The target is methylated-DNA--protein-cysteine methyltransferase from Pyrococcus furiosus.

Target sequence: MILEVRKFQVKNKAVYIGTLSEDKIFGIIFSIDEPEVIRHRIPTLINFLEKRLNKKLEIKEGNSGFSDVVFKTLIGKISNEEAAEFIEVSYLTKFERKLYIYLVENVKRGEVITYGELAKILNTSSRAVGAAVKRNPYPIIVPCHRVIGRKNPYLYTPKPEYKKFLLEVEGWTS

Starting nanobody, numbered sequentially along the chain: EVQLVESGGGVVQPGGSLRLSCAASGFTLSDYAMYWYRQAAGIERELIAAIMSSGVLHYVDSVKGRFTISRDNSENTMYLQMNSLRAEDTGLYYCARLKESDDDDDEDSGTIDSWGQGTLVTVSS

Predicted complex (target, then binder):
Amino acid sequence: MILEVRKFQVKNKAVYIGTLSEDKIFGIIFSIDEPEVIRHRIPTLINFLEKRLNKKLEIKEGNSGFSDVVFKTLIGKISNEEAAEFIEVSYLTKFERKLYIYLVENVKRGEVITYGELAKILNTSSRAVGAAVKRNPYPIIVPCHRVIGRKNPYLYTPKPEYKKFLLEVEGWTS
Amino acid sequence: EVQLVESGGGVVQPGGSLRLSCAASGFTLSDYAMYWYRQAAGIERELIAAIMSSGVLHYVDSVKGRFTISRDNSENTMYLQMNSLRAEDTGLYYCARLKESDDDDDEDSGTIDSWGQGTLVTVSS
């Protein structure tokens, strides 16, 4: 797999975007003003993918161009639907694929949906939605940041400030 | 007391139109996700359309392009405009409210906490 990590400037912040890919994007990591966070997230993403693919991965640093796809999605130059053509989904569960496809197709830039609302549409629990949102391997492209808690917008969010930034870039504020 | 009252059901020919209303009382309708369900004879209630608290719309494939959900917040009323009606659209139509939940509650599994009594739609030649 090719690891590409690039730095972008978005709204006076340094956004670091990393992709693990072959012909398609297998996983995305990002950080905002925190280059050390991306170093810590790379091993976690690799371990996640090795478990899902049931094999050891060889990682080589390189230029795939896929970080530009993520960046263009972040700033709204391409749609989430267009960007989703570049992600590898074969290792996802049926539930994950159903949830992520729904978000890509039905919750547009600048819109939000609650965990309970999405759970009812998908005939599942809010907790199951929250868990799948948290483990999303394609942040930005699959817009799990648009899934919010009704009282706490940052429910199930390890880094609430990152979610806040993504929503603000899209023109949504609480 | 929370109440949901459906109206506008009736008998219509195939290809016809009906507009269903769901009048809400005891709560502000726009604060909640609101749902239209349909129940044909011998079948479980099925979701057909929803309007989220944010205003995001959802439709199942069988009604997409034919049905339009909307709300009028000044009237505290949700609507379902049904066009190009077919025999398989016959059934009881319910409006429903999604339970408001604390975001961290196990009992908050996308549960309906209020149902209307239903309004009957019959599509027959």
């Amino acid at each position: 797999m090719i690891l590409e990590v690039r730095k972008f400037q978005v709204k006076n912040k340094a956004v670091y975007i990393g992709t693990l890919s072959e012909d398609k994007i297998f996983g995305i990591i990002f950080s905002i003003d925190e280059p050390e966070v991306i170093r810590h997230r790379i091993p976690t993403l690799i371990n996640f993918l090795e478990k899902r693919l049931n094999k050891k991965l060889e990682i080589k640093e390189g230029n795939s161009g896929f970080s530009d796809v993520v960046f263009k999605t972040l700033i709204g130059k391409i749609s989430n639907e267009e960007a989703a053509e570049f992600i590898e989904v074969s290792y996802l569960t049926k539930f994950e694929r159903k949830l992520y496809i729904y978000l890509v197709e039905n919750v547009k830039r600048g819109e939000v949906i609650t965990y309970g609302e999405l759970a009812k549409i998908l005939n599942t629990s809010s907790r199951a939605v929250g868990a799948a949102v948290k483990r999303n391997p394609y942040p930005i492209i699959v817009p799990c940041h648009r899934v919010i808690g009704r009282k706490n917008p940052y429910l199930y969010t390890p880094k609430p400030e990152y979610k806040k930034f993504l929503l603000e870039v899209e023109g949504w504020t609480s | 007391e929370v109440q949901l009252v459906e109206s506008g059901g009736g008998v219509v020919q195939p290809g016809g139109s009906l507009r269903l209303s769901c009048a809400a009382s005891g709560f502000t309708l726009s604060d909640y996700a609101m749902y239209w369900y349909r129940q044909a004879a011998g079948i479980e209630r099925e979701l057909i359309a929803a309007i989220m608290s944010s205003g995001v719309l959802h439709y199942v494939d069988s009604v997409k392009g034919r049905f339009t959900i909307s709300r009028d917040n000044s009237e505290n009323t949700m609507y379902l405009q049904m066009n190009s009606l077919r025999a398989e659209d016959t059934g009881l139509y319910y409006c429903a409210r999604l339970k408001e939940s604390d975001d961290d509650d196990d009992e908050d599994s996308g549960t309906i906490d209020s149902w209307g009594q239903g309004t009957l739609v019959t599509v027959s030649s």

All structures and effects described here come from comparing computed predictions, and none is measured.

## Design 1: D102Y+D103F

For the D102Y+D103F variant, we expect weaker binding than for the starting nanobody. In the original CDR3, D102 forms a salt bridge with target K151, while D103 rests against target G149 and L155 and hydrogen-bonds to the R150 backbone. With aromatic rings in their place, the binder has no reliable placement. Lost charge or added bulk may be responsible, but neither swap can be singled out.

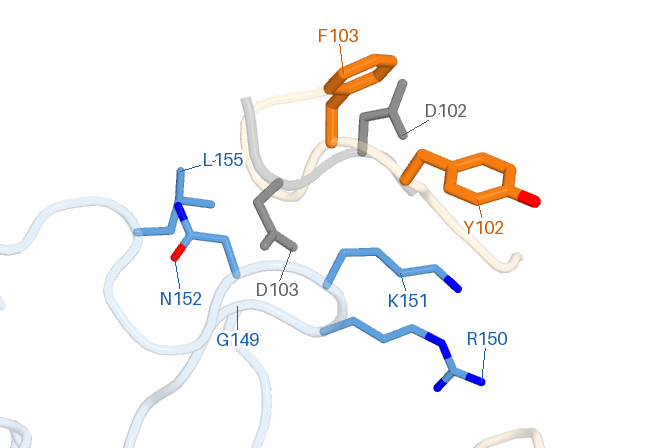
D102Y+D103F beside target G149, R150, K151, N152 and L155, with old side chains gray, new ones orange and target residues blue. Dashes in these pictures mark polar contacts in a single prediction; the description keeps to bonds found in a majority of the models.

## Design 2: H58F+E100Q

The binder bearing H58F+E100Q is predicted to engage the target less tightly than the starting nanobody. H58 in CDR2 hydrogen-bonds to target Y102 and touches I121, while E100 in CDR3 pairs with target R150. Phenylalanine cannot make that hydrogen bond, and glutamine lacks the charge. Either loss could explain why no convincing complex emerges.

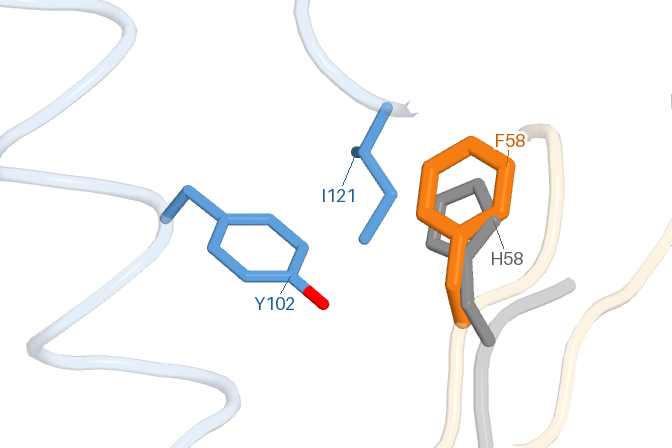
H58F beside target Y102 and I121.

## Design 3: V56I

Our calculations indicate that V56I favors complex formation relative to the start. In CDR2, V56 touches target E111, whereas isoleucine also reaches V107, plausibly burying more nonpolar surface. Elsewhere, binder E100 trades its salt bridge to target R150 for contacts with T114 and G116, and binder D102 meets target L155. This becomes the best design so far, and V56I is carried forward.

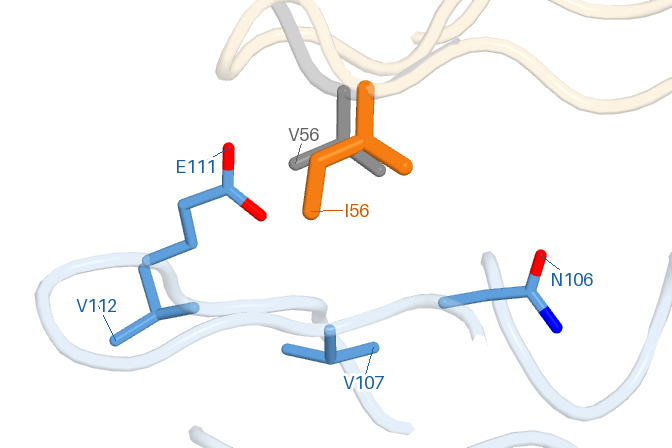
V56I beside target N106, V107, E111 and V112.

## Design 4: G110R

With G110R in place, the modelled binder falls far short of the best design so far. G110 in CDR3 only grazes target G116, K120 and S126, and the arginine variant cannot be placed with confidence. A long, positive side chain probably fits poorly so close to target K120.

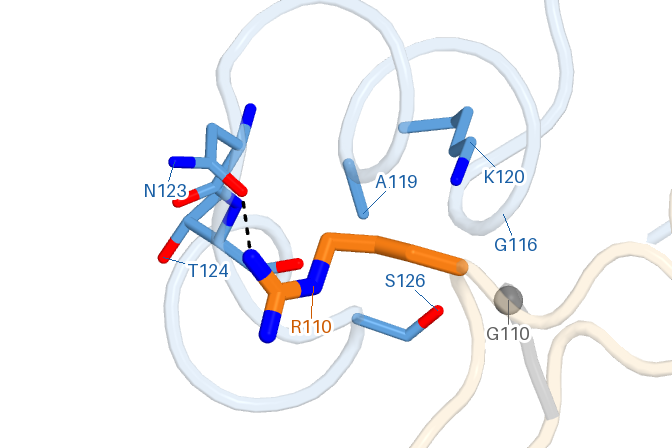
G110R near target G116, K120 and S126.

## Design 5: S109G

Predicted affinity for S109G shows no real departure from the best design so far. S109 in CDR3 merely brushes target S126, and glycine makes similarly faint contact with G116, S125 and S126. Hydrogen bonds elsewhere are both gained and lost. The serine side chain seems to contribute little, and the swap is not kept.

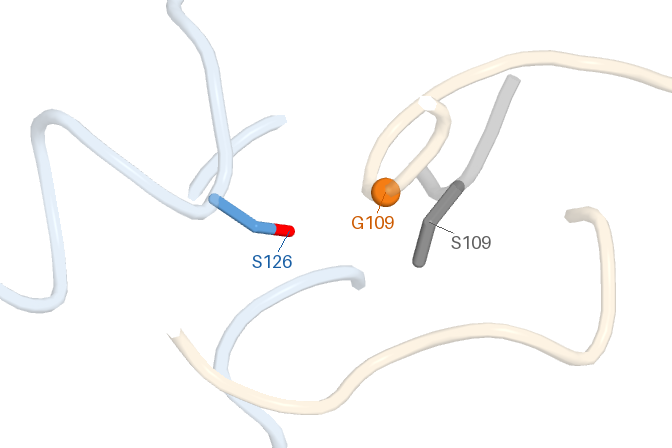
S109G beside target S126.

## Design 6: M52L

For M52L, we expect weaker binding than for the best design so far. M52 in CDR2 lies against target helix residues E117 and I121. Leucine keeps these contacts and adds target I113, but binder I56 loses target V107 and the CDR3 contacts rearrange. The branched side chain may seat the loop less well than flexible methionine, although the contacts alone do not settle this.

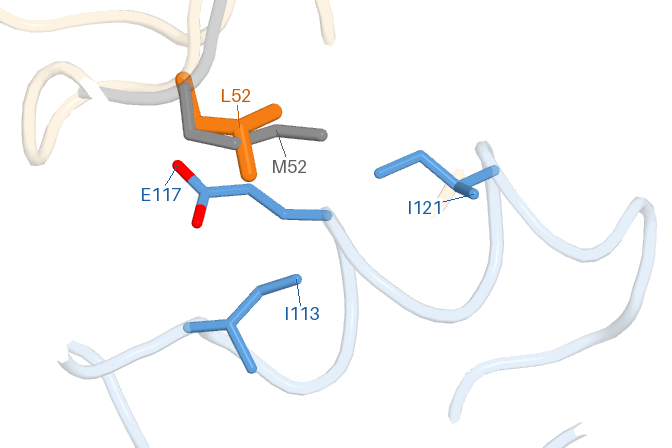
M52L beside target I113, E117 and I121.

## Design 7: D102M

The binder bearing D102M is predicted to hold the target less tightly than the best design so far. Binder D102 nestles against a target loop, hydrogen-bonding to the backbone of R150, K151 and N152. Methionine retains only a contact with K151. New salt bridges from binder E100 apparently fail to compensate, suggesting that this loop prefers a short hydrogen-bond acceptor.

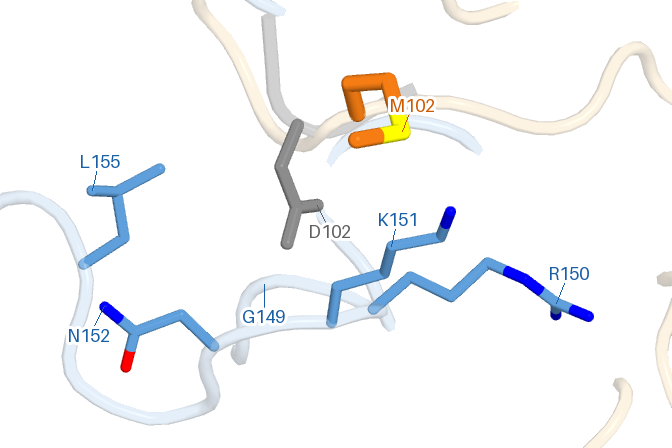
D102M beside target G149, R150, K151, N152 and L155.

## Design 8: M52R+S109T

Our calculations indicate that M52R+S109T strongly disfavors complex formation relative to the best design so far. Before the swaps, binder M52 covers target E117 and I121, and binder S109 skims target S126. Afterwards, no dependable binding arrangement is found. Placing a charge against nonpolar I121 is a plausible cause, but neither swap is tested alone.

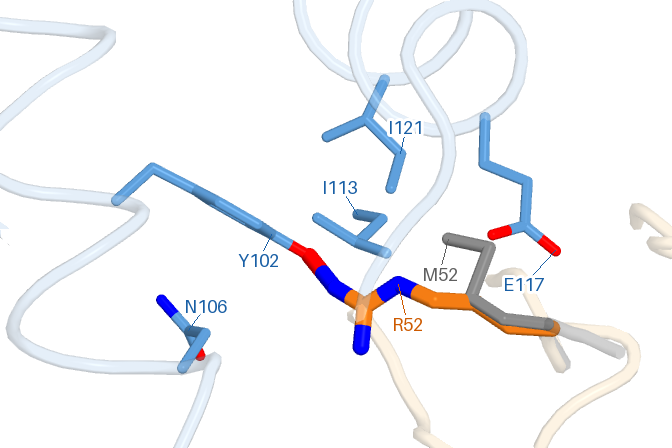
M52R near target Y102, N106, I113, E117 and I121.

## Design 9: M52L+I56V

With M52L+I56V in place, the binder is predicted to underperform the best design so far. Leucine again adds target I113, while the return to valine gives up target V107, and the binder shifts on the surface. The result agrees with the single swaps, which favor methionine at binder position 52 and isoleucine at 56.

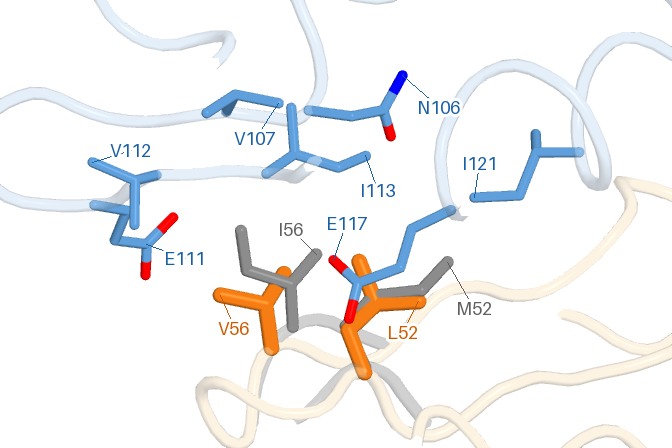
M52L+I56V near target V107, E111, I113, E117 and I121.

## Design 10: G110D

Computed affinity for G110D is about level with the best design so far. Where glycine makes only glancing contact, D110 hydrogen-bonds through its backbone to target K120, touches S125 and bonds to the S126 backbone. Losses elsewhere, including binder I56 against target V107, may offset these gains. The position thus tolerates aspartate far better than arginine, but the swap is not retained.

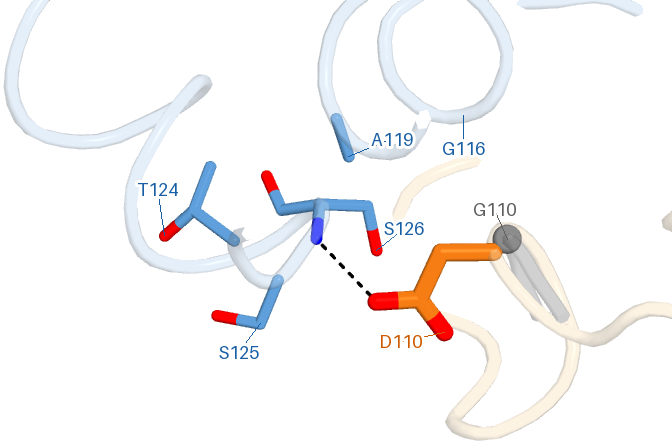
G110D near target G116, A119, T124, S125 and S126.

## Design 11: A33K

For A33K, we expect far weaker binding than for the best design so far. A33 in CDR1 sits against target E117. Although lysine could in principle pair with that glutamate, the variant yields no trustworthy complex, probably because there is too little room for a long side chain.

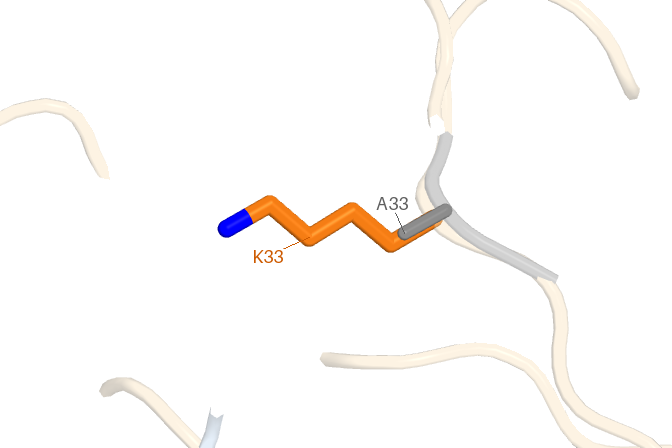
A33K with the old binder laid onto the new pose, where no target residue is close enough to be drawn.

## Design 12: A33G

The binder bearing A33G is predicted to engage the target more tightly than the best design so far. Alanine's contact with target E117 gives way to a hydrogen bond from the glycine backbone, and binder S54 settles against target V112. Removing the methyl group presumably lets the glutamate approach the main chain. A33G is carried forward with V56I.

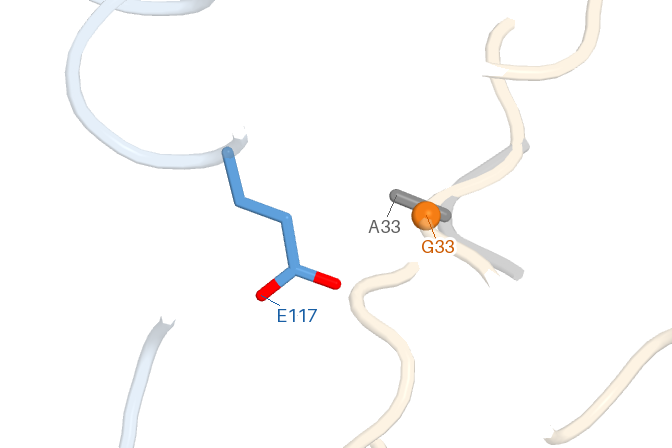
A33G beside target E117.

## Design 13: L98D

Our calculations indicate that L98D is roughly neutral toward complex formation, compared with the best design so far. L98 in CDR3 lies against target G116, E117 and K120. Aspartate forms a salt bridge with K120 but also sits near the negative E117, so attraction and repulsion may cancel. The best design so far is unchanged.

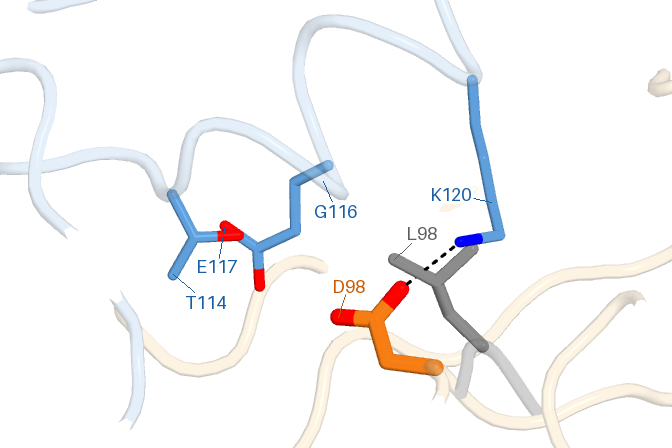
L98D near target T114, G116, E117 and K120.

## Design 14: L98D+I112H

With L98D+I112H in place, the binder is predicted to outbind the best design so far by a wide margin. Binder D98 again pairs with target K120 close to E117. Binder I112 in CDR3 leans on that same lysine, whereas histidine makes no persistent target contact. Binder E100 and D103 gain salt bridges to target R150 and R127, respectively.

Because L98D alone is neutral, I112H makes the difference in this background, though its effect without L98D is unknown. Its own contacts do not explain the gain; it may reshape CDR3 or give target K120 more polar surroundings. Both swaps are kept.

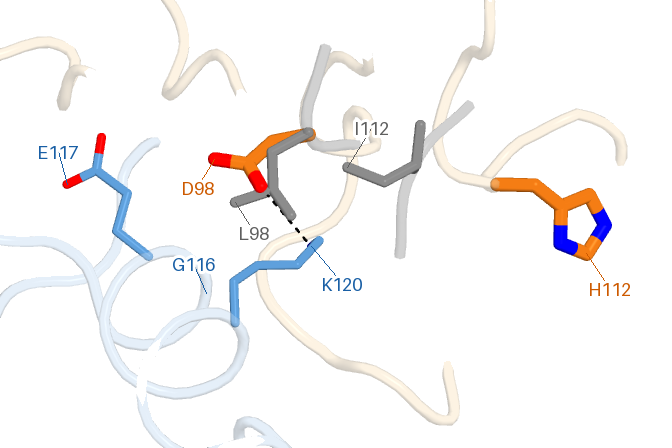
L98D+I112H near target G116, E117 and K120.

## The resulting binder

The best design overall carries A33G+V56I+L98D+I112H. Its interface is modelled with confidence, and its predicted binding is far stronger than that of the start.

Final sequence: EVQLVESGGGVVQPGGSLRLSCAASGFTLSDYGMYWYRQAAGIERELIAAIMSSGILHYVDSVKGRFTISRDNSENTMYLQMNSLRAEDTGLYYCARDKESDDDDDEDSGTHDSWGQGTLVTVSS

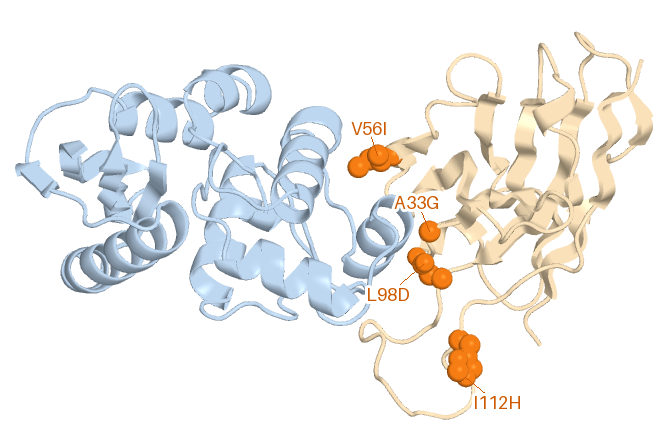
The whole final complex, with the target pale blue, the binder pale orange and side chains that differ from the start as orange spheres.

The predictions favor a binder that fits closely around target E117, with glycine at binder position 33 and S53 supplying hydrogen bonds. In CDR2, they favor flexible, nonpolar M52 over target I113 and I121, and isoleucine at 56 to reach target V107. Binder H58 keeps its hydrogen bond to target Y102, although its contribution is not isolated.

In CDR3, the favored design is acidic. Binder D98 and D113 meet target K120, E100 meets target R150, and D103 and D105 meet target R127, while the short D102 bonds to the target backbone at R150 and K151. Histidine at binder position 112 is favored alongside D98.

The predictions argue against long, positive side chains at binder positions 33 and 110, leucine at 52 and methionine at 102. Arginine at 52 and aromatic rings at 102 and 103 are also suspect, though only on the evidence of paired swaps.